A tyrosine on a helix stands out at this site on the target, a DUF192 domain-containing protein from Halobacteria. Around it lie strands rich in leucine and valine and a loop dotted with aspartates. The binder was a 116-residue nanobody, numbered sequentially along its chain as the target is, without an antibody numbering scheme.

Target sequence: MLFVHDRPGTHAYVMRDMAFPLDIVFVASNGTVTRIHHAELPPAGTRDSDLTRYRGTGKYVLEVPYGYTNETGISVGDTVDIDGYDG

Starting nanobody: QVQLQESGGGLVQPGGSLRLSCAASGDVSSILVLGWYRQSPGKQRELVATIMLGGGGNHVYSVKGRFTISRENAKNAWYLQMNSLKPEDTGVYYCHALTRRLRQSWGQGTQVTVSS

The two are predicted to dock like this:
């Protein structure tokens, strides 16, 4: 999944209503990976106020299958090509 | 690179159904995540449904239970089945692919209009 924010900034993501775990990848405007979270599913019955906040700074947020960034060697500081959206 | 082309949009009455198709070409084997997004006039593009490939199976997520994303295994095509359509579902629907190197591609969009 791709999320695009109006402006670069600090954002927080939660695993609300998800059926499978995710890697959450924060990306700066220039395509640099700034943060990677390996997000597990919350325990059953977790209240919204108790959900883990996955924070990072960027313009883009990518959600991919859990562990995929490790599998492919994508790390903080790498550049990803986000050229298709703002163009 | 991956190229995407949507089809199947049109005019439909409230309560009706549509099936959108997304045809992919190019480096299709590199697709990790495929999603459907929509944009209503004056609003930002929003996620409707996604399918994530890999990890020992396909994982699907839909924002609304009336919408279902699916894939045909041997084909370079993905579908959005939209049931019980409402006027609020009117907008341009886009197919989006995220590849293994986290490169993205958008289709051109297909118009869906729900009106009596």
């Amino acid at each position: 999944m791709l999320f695009v924010h109006d402006r670069p900034g600090t954002h927080a993501y939660v695993m609300r209503d998800m059926a499978f775990p995710l890697d959450i990848v924060f990306v700066a405007s220039n395509g640099t990976v700034t943060r990677i979270h390996h997000a597990e599913l919350p325990p059953a019955g977790t209240r919204d106020s108790d959900l883990t906040r996955y924070r990072g700074t960027g313009k883009y947020v990518l959600e991919v299958p859990y562990g995929y960034t490790n599998e492919t060697g994508i790390s903080v500081g790498d550049t990803v090509d986000i050229d298709g959206y703002d163009g | 690179q991956v190229q995407l082309q949507e089809s199947g949009g049109g005019l439909v009455q409230p309560g009706g159904s549509l099936r959108l198709s997304c045809a992919a070409s190019g480096d299709v084997s590199s697709i990790l995540v495929l999603g459907w997004y929509r944009q209503s006039p004056g609003k930002q593009r929003e996620l409707v449904a996604t399918i994530m490939l890999g990890g020992g199976g396909n994982h699907v997520y839909s924002v609304k239970g009336r919408f279902t994303i699916s894939r045909e295994n041997a084909k370079n095509a993905w579908y959005l089945q939209m049931n019980s359509l409402k006027p609020e579902d009117t907008g341009v629907y886009y197919c989006h692919a995220l590849t293994r190197r986290l490169r993205q591609s958008w289709g051109q969009g297909t118009q869906v209009t729900v009106s009596s």

All structures and binding effects described here were predicted by a model, and none is an experimental finding. Each mutant was made from the current lead, the best design up to that point, and compared with it.

## Mutant 1: L98S

Leu98, in the binder's CDR3, rested against Leu62 on a target strand. With serine in its place, the nanobody underperformed in silico, and no reliable binding pose emerged. A small polar side chain probably left the target's leucine poorly covered.

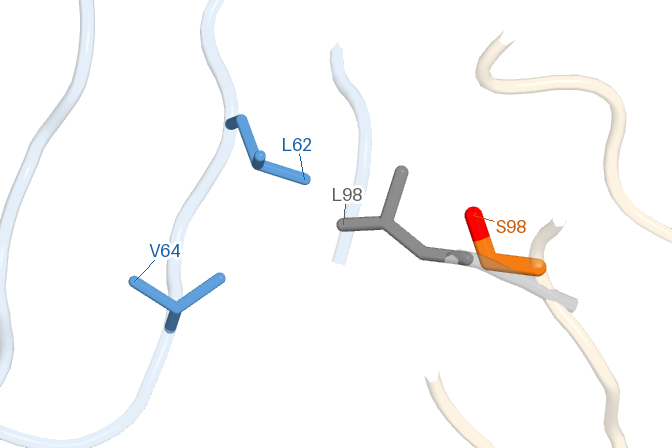
L98S near target Leu62 and Val64, with the old side chain in gray, the new one in orange and target residues in blue. Dashes in these pictures mark polar contacts in a single prediction; the text follows the consensus of the predictions, so the two can differ.

## Mutant 2: L98Y

The same binder leucine, the partner of target Leu62, became tyrosine. Predicted affinity was lower, and the model could not place the mutant with confidence. Since serine had also lost ground, the position seemed to need a particular fit, which a rigid ring with a hydroxyl may not have offered.

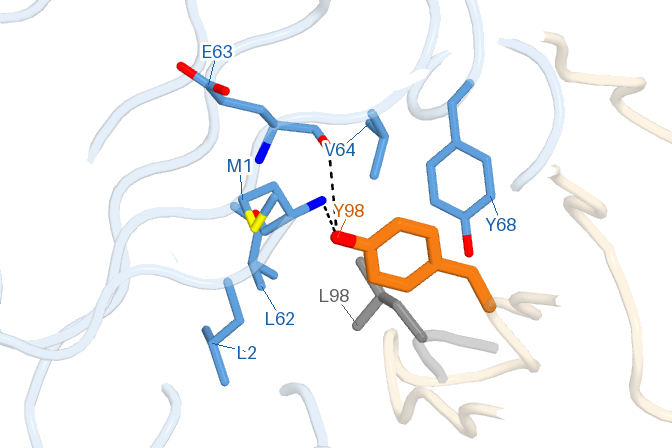
L98Y among target Leu2, Leu62, Val64 and Tyr68.

## Mutant 3: L102K

Binder Leu102, further along CDR3, sat in a hydrophobic patch formed by target Leu62, Ile74 and Val80. Changing it to lysine was expected to reduce affinity. The pose was uncertain, but burying a charged amine among these side chains would likely cost hydration with little in return.

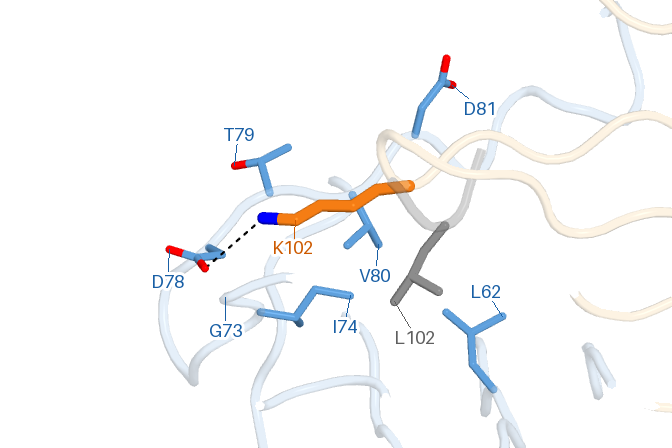
L102K beside target Leu62, Ile74, Val80 and Asp81.

## Mutant 4: M52I

Met52 in the binder's CDR2 lay across target Met1, Phe20, Leu22, Glu63, Val64 and Pro65. The isoleucine mutant ranked worse and had no dependable pose. Isoleucine is hydrophobic too, but it is shorter and branches near the backbone, so it may have lacked methionine's flexible reach.

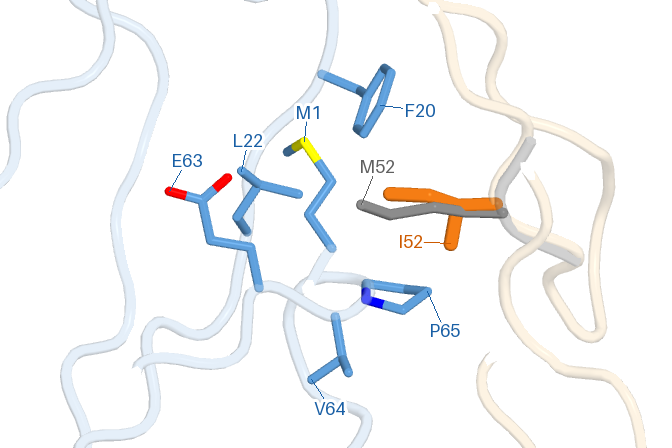
M52I with target Met1, Phe20, Leu22 and the stretch from Glu63 to Pro65.

## Mutant 5: H96D

Aspartate replaced His96, which touched target Leu2 from the base of the binder's CDR3. This mutant underperformed in silico, and its placement was unresolved. A carboxylate is plausibly a poorer neighbor for leucine than a largely neutral ring.

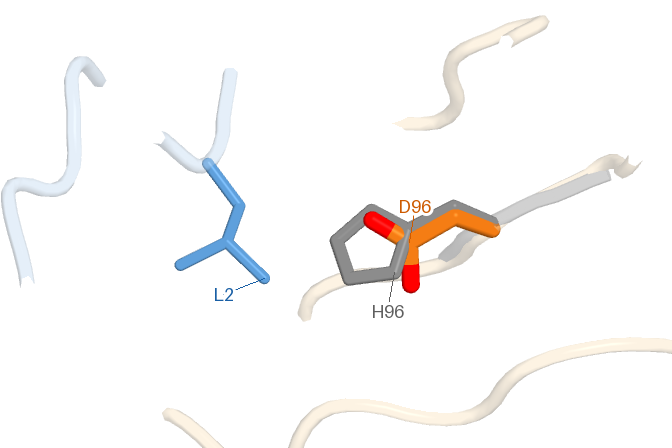
H96D near target Leu2, with the mutant overlaid on the earlier pose.

## Mutant 6: L53F

Binder Leu53, in CDR2, only grazed target Pro65 and was exchanged for phenylalanine. Predicted affinity fell, and no convincing complex was found. So marginal a contact did not explain the loss.

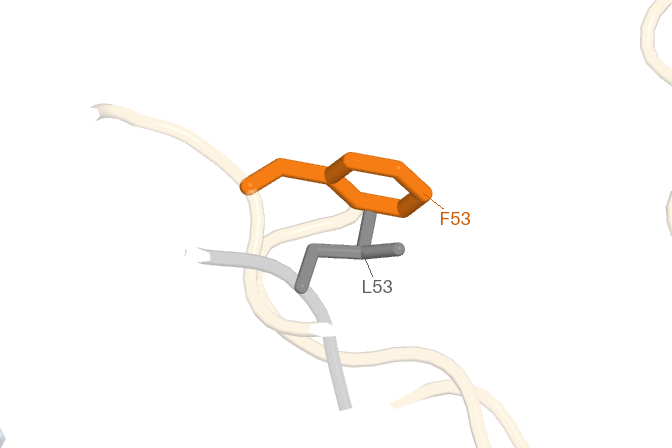
L53F, with no target residue near enough to be drawn.

## Mutant 7: L102H

Histidine was tried at binder position 102, where leucine met target Leu62, Ile74 and Val80. The mutant ranked worse, with no trustworthy pose. Histidine and lysine both bring polar nitrogen into this patch, which suggested a preference for a nonpolar side chain.

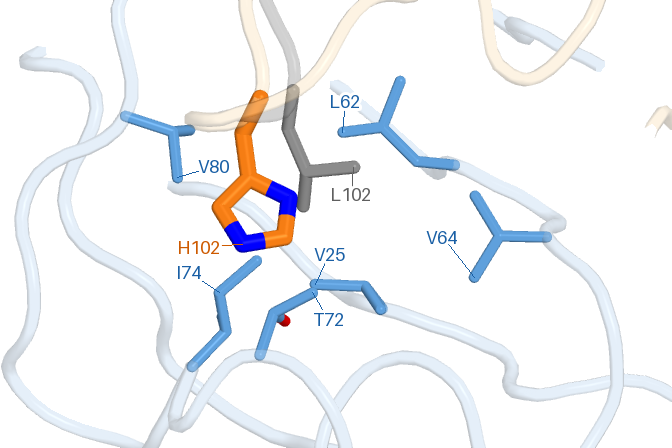
L102H overlaid on the earlier pose, among target Val25, Leu62, Ile74 and Val80.

## Mutant 8: L98F

Phenylalanine took the place of binder Leu98 against target Leu62. The mutation was expected to reduce affinity, and it left the pose in doubt. Tyrosine's hydroxyl was therefore unlikely to have been the whole problem earlier, and leucine's size and shape appeared to matter alongside its hydrophobicity.

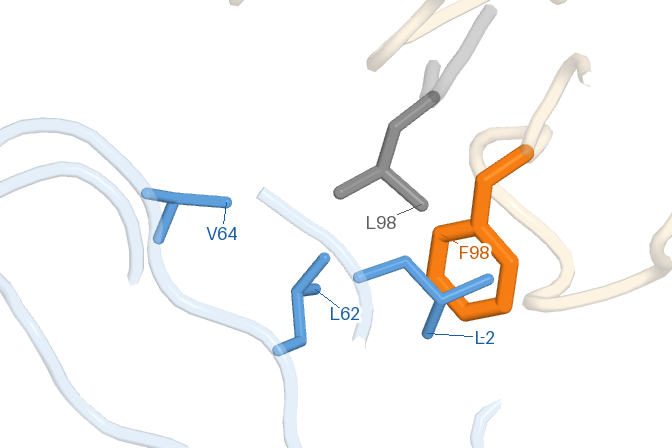
L98F next to target Leu2, Leu62 and Val64.

## Mutant 9: M52N

Binder Met52, spread over the target surface around Phe20, Val64 and Pro65, was changed to asparagine. Predicted affinity was lower, and the model settled on no clear arrangement. Asparagine shares isoleucine's shorter reach and adds polarity, so it probably covered this mostly nonpolar surface poorly.

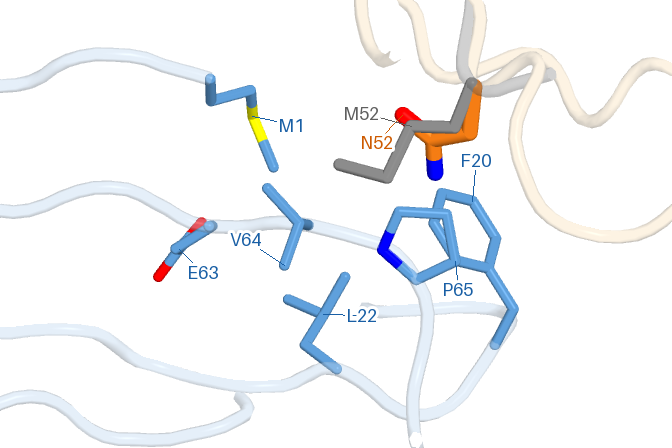
M52N overlaid on the earlier pose, near target Met1, Phe20, Val64 and Pro65.

## Mutant 10: L32Y

Leu32 in the binder's CDR1 touched target Val64, Pro65 and Tyr68. With tyrosine here, the mutant outperformed in silico and became the current lead.

The pose shifted. The new ring lay against Tyr68, Glu71 and Thr72 in the target's helical region and hydrogen-bonded to Glu71, while binder Val33 also reached Tyr68. In the binder's framework, Tyr37 moved its hydrogen bond from the backbone of target Leu2 to that of Met1, whose side chain it now touched. Binder Gln44 lost its hydrogen bond to target Asp6, and binder Leu47 left Met1. A broad ring probably suited the helical surface, though the gain could also have come from the wider rearrangement.

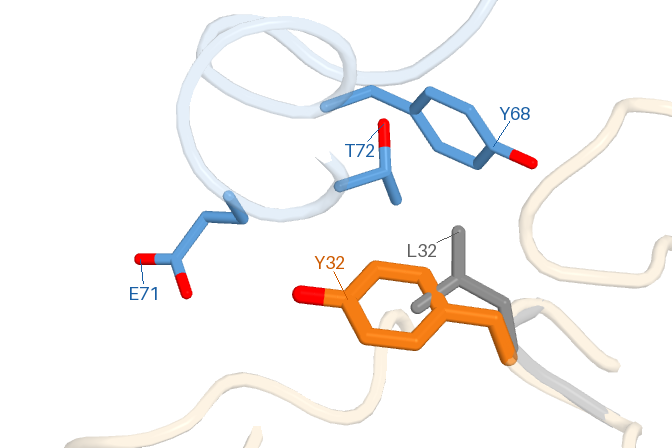
L32Y at target Tyr68, Glu71 and Thr72, with the old binder overlaid on the new pose.

## Mutant 11: G55P

In the current lead, the backbone of Gly55 in CDR2 hydrogen-bonded to target Glu71. A proline there ranked far worse and gave no credible pose. Proline has no backbone NH to donate and restricts the chain's angles, so it could have broken the bond or distorted the loop.

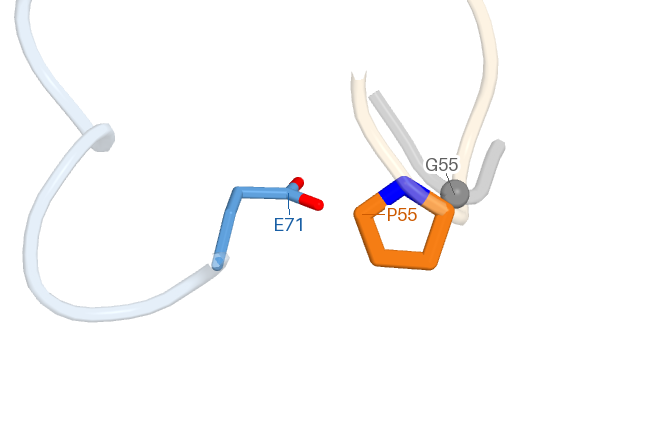
G55P near target Glu71, with the mutant overlaid on the earlier pose.

## Mutant 12: Q104I

Binder Gln104, in CDR3, now lay against target Leu2 and Tyr85 and was mutated to isoleucine. Predicted affinity was much higher, and this mutant, carrying L32Y as well, took over as the current lead.

Ile104 kept the contact with Leu2 and gave up Tyr85. Elsewhere, binder Leu98 gained contacts with target Val64 and Tyr68, and the backbone of binder Arg100 hydrogen-bonded to Tyr68. A backbone hydrogen bond between binder Arg101 and target Asp81 disappeared, as did a salt bridge from binder Arg103 to target Asp83. A hydrocarbon side chain likely matched Leu2 better than an amide did, and may have helped CDR3 settle around Tyr68.

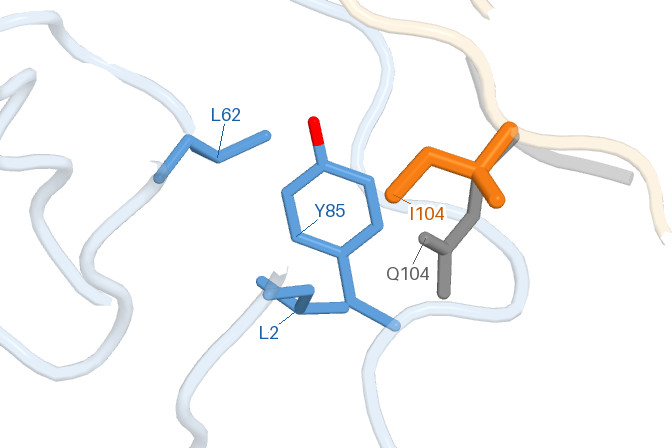
Q104I with target Leu2, Leu62 and Tyr85.

## Mutant 13: G54N

Gly54 in the binder's CDR2 just brushed target Glu71. Given an asparagine there, the nanobody underperformed badly in silico, and its pose could not be established. The faint contact offered no explanation, although the loop may have needed glycine's flexibility or lack of bulk.

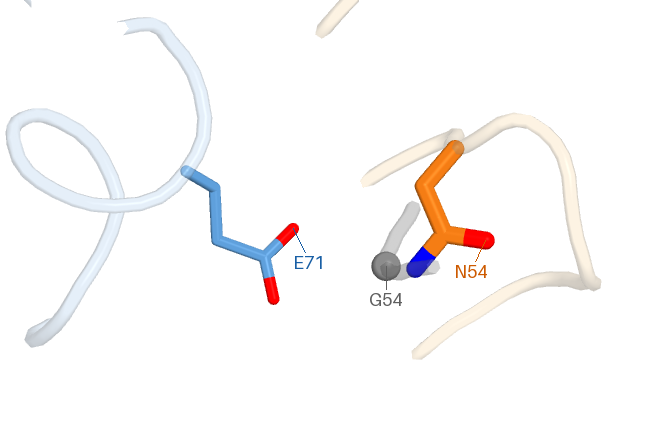
G54N near target Glu71.

## Mutant 14: L53W

Tryptophan replaced binder Leu53, which in the shifted pose lay at the edge of contact with target Glu71. The mutation was expected to reduce affinity sharply, and no reliable complex resulted. The contacts again said little, but this result and L53F hinted that the loop accommodated large rings poorly.

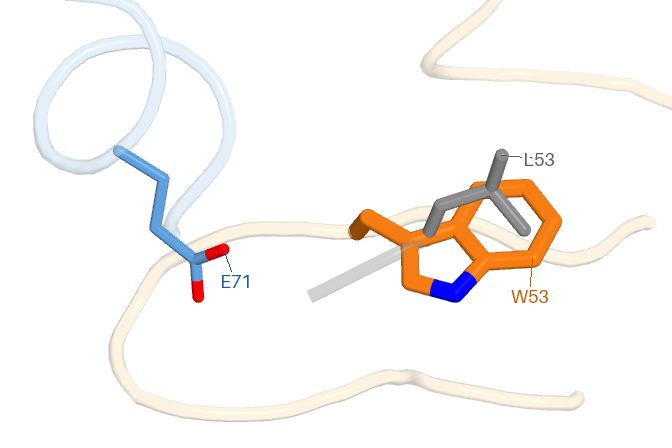
L53W overlaid on the earlier pose, near target Glu71.

## Mutant 15: Y32F

Binder Tyr32 lay against target Tyr68, Glu71 and Thr72, with a hydrogen bond to Glu71. Phenylalanine, the same ring without the hydroxyl, ranked better, and this mutant became the current lead, retaining Q104I.

The ring kept the same neighbors and lost only the hydrogen bond. That suggested the ring's packing was the useful feature. A hydrogen bond to an exposed glutamate may not repay the cost of taking both partners out of water.

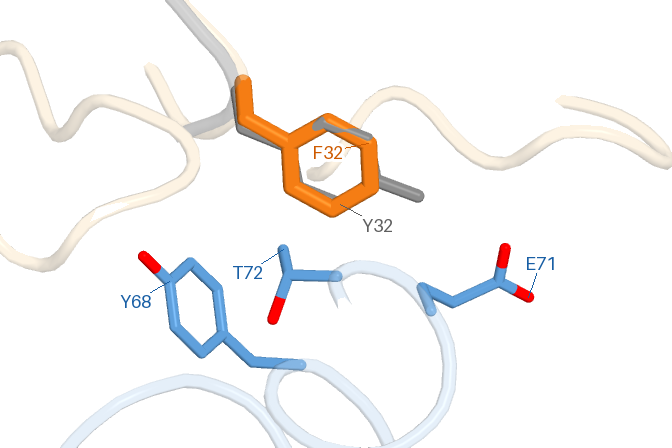
Y32F against target Tyr68, Glu71 and Thr72.

## Mutant 16: G55A

Binder Gly55, with its backbone hydrogen bond to target Glu71, was changed to alanine. Predicted affinity was about the same, and the current lead stayed in place. The bond survived, so a methyl group seemed tolerable, and proline's earlier penalty more likely reflected its missing NH or rigid ring.

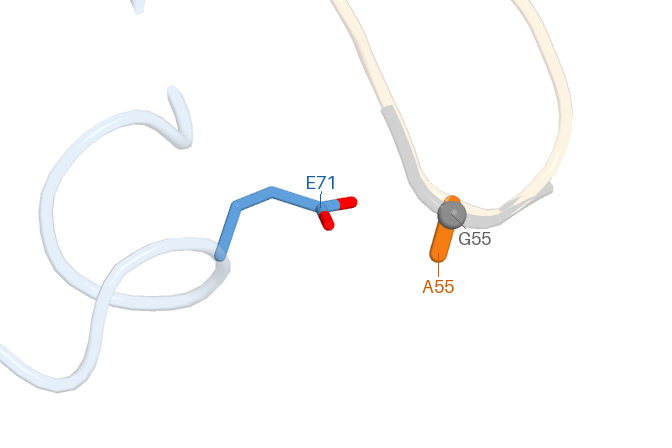
G55A beside target Glu71.

## Mutant 17: L98R

Arginine was substituted for binder Leu98, which by now nestled against target Val64 and Tyr68. The mutant ranked far worse, and the model could not seat it with any certainty. A long, charged side chain probably matched neither the space nor its nonpolar lining, consistent with leucine's advantage over the other replacements.

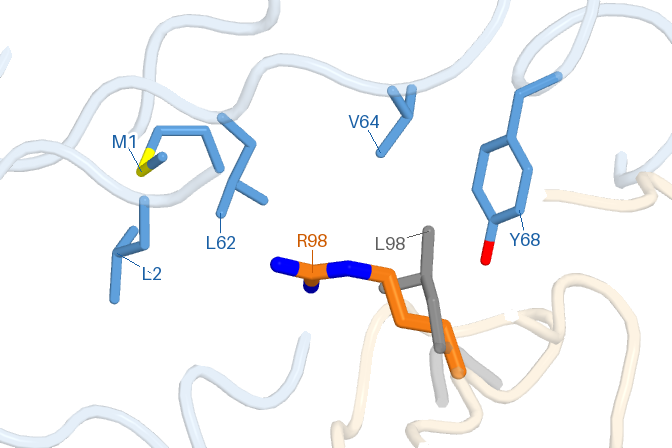
L98R among target Leu2, Leu62, Val64 and Tyr68.

## Mutant 18: R103H

Arg103 in the binder's CDR3 lay along target Asp81, formed a salt bridge with it, and hydrogen-bonded to the backbone of Asp81 and Asp83. With histidine instead, predicted affinity was lower.

His103 touched both aspartates and kept the hydrogen bond to Asp83, but the salt bridge and the hydrogen bond to Asp81 were gone. Shorter and mostly uncharged, histidine was probably a poorer partner for this acidic loop.

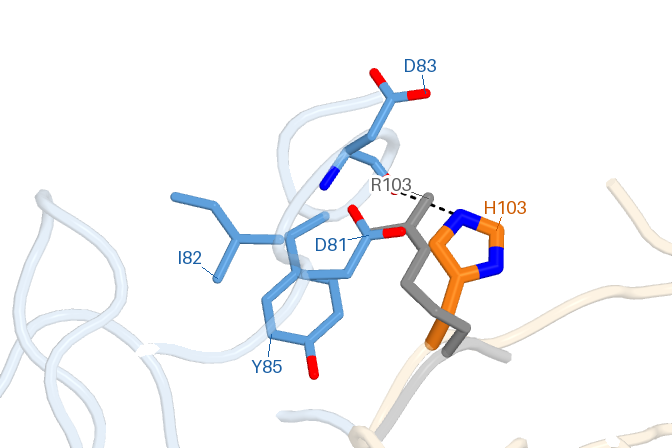
R103H with target Asp81, Ile82, Asp83 and Tyr85.

## The final design

The best design overall was mutant 15, which differed from the start by L32F, reached by way of tyrosine, and Q104I. It ranked far better than the starting nanobody, and its interface was predicted with confidence.

Final nanobody: QVQLQESGGGLVQPGGSLRLSCAASGDVSSIFVLGWYRQSPGKQRELVATIMLGGGGNHVYSVKGRFTISRENAKNAWYLQMNSLKPEDTGVYYCHALTRRLRISWGQGTQVTVSS

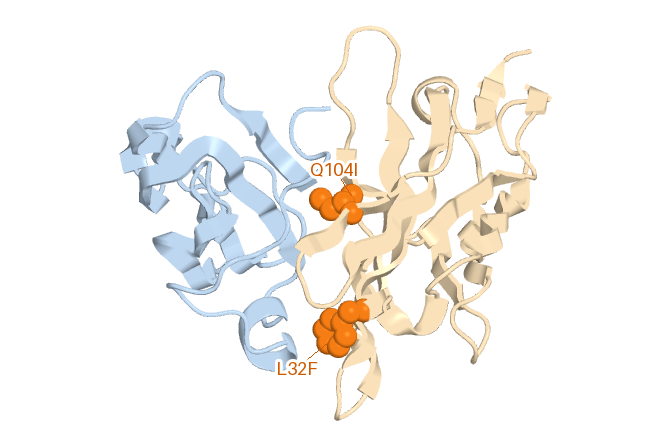
The whole final complex, with the target in pale blue, the binder in pale orange and the side chains that differ from the start as orange spheres.

## What the target wants from a binder

The predictions favored an interface built around target Tyr68, which met binder Phe32, Val33, Met52, Leu98 and Leu102 and hydrogen-bonded to the CDR3 backbone. At binder position 32 they favored an aromatic ring against Tyr68, Glu71 and Thr72, with phenylalanine ahead of tyrosine.

In CDR3, they favored aliphatic side chains: leucine at 98 against target Val64 and Tyr68, leucine at 102 against Leu62, Tyr68 and Val80, and isoleucine at 104 against Leu2. Positive charge was preferred at 103, where arginine paired with target Asp81. In CDR2, methionine at 52 outranked shorter replacements, though only in the starting pose, and glycine or alanine at 55 preserved the backbone bond to target Glu71. Binder Tyr37, Leu47, Thr50 and Tyr61 covered target Met1 and Phe20 but were never varied.

On these predictions, the things to avoid in the binder were polar or charged side chains at 98 and 102, aromatic rings at 53 and 98, aspartate at 96, asparagine at 54 and proline at 55.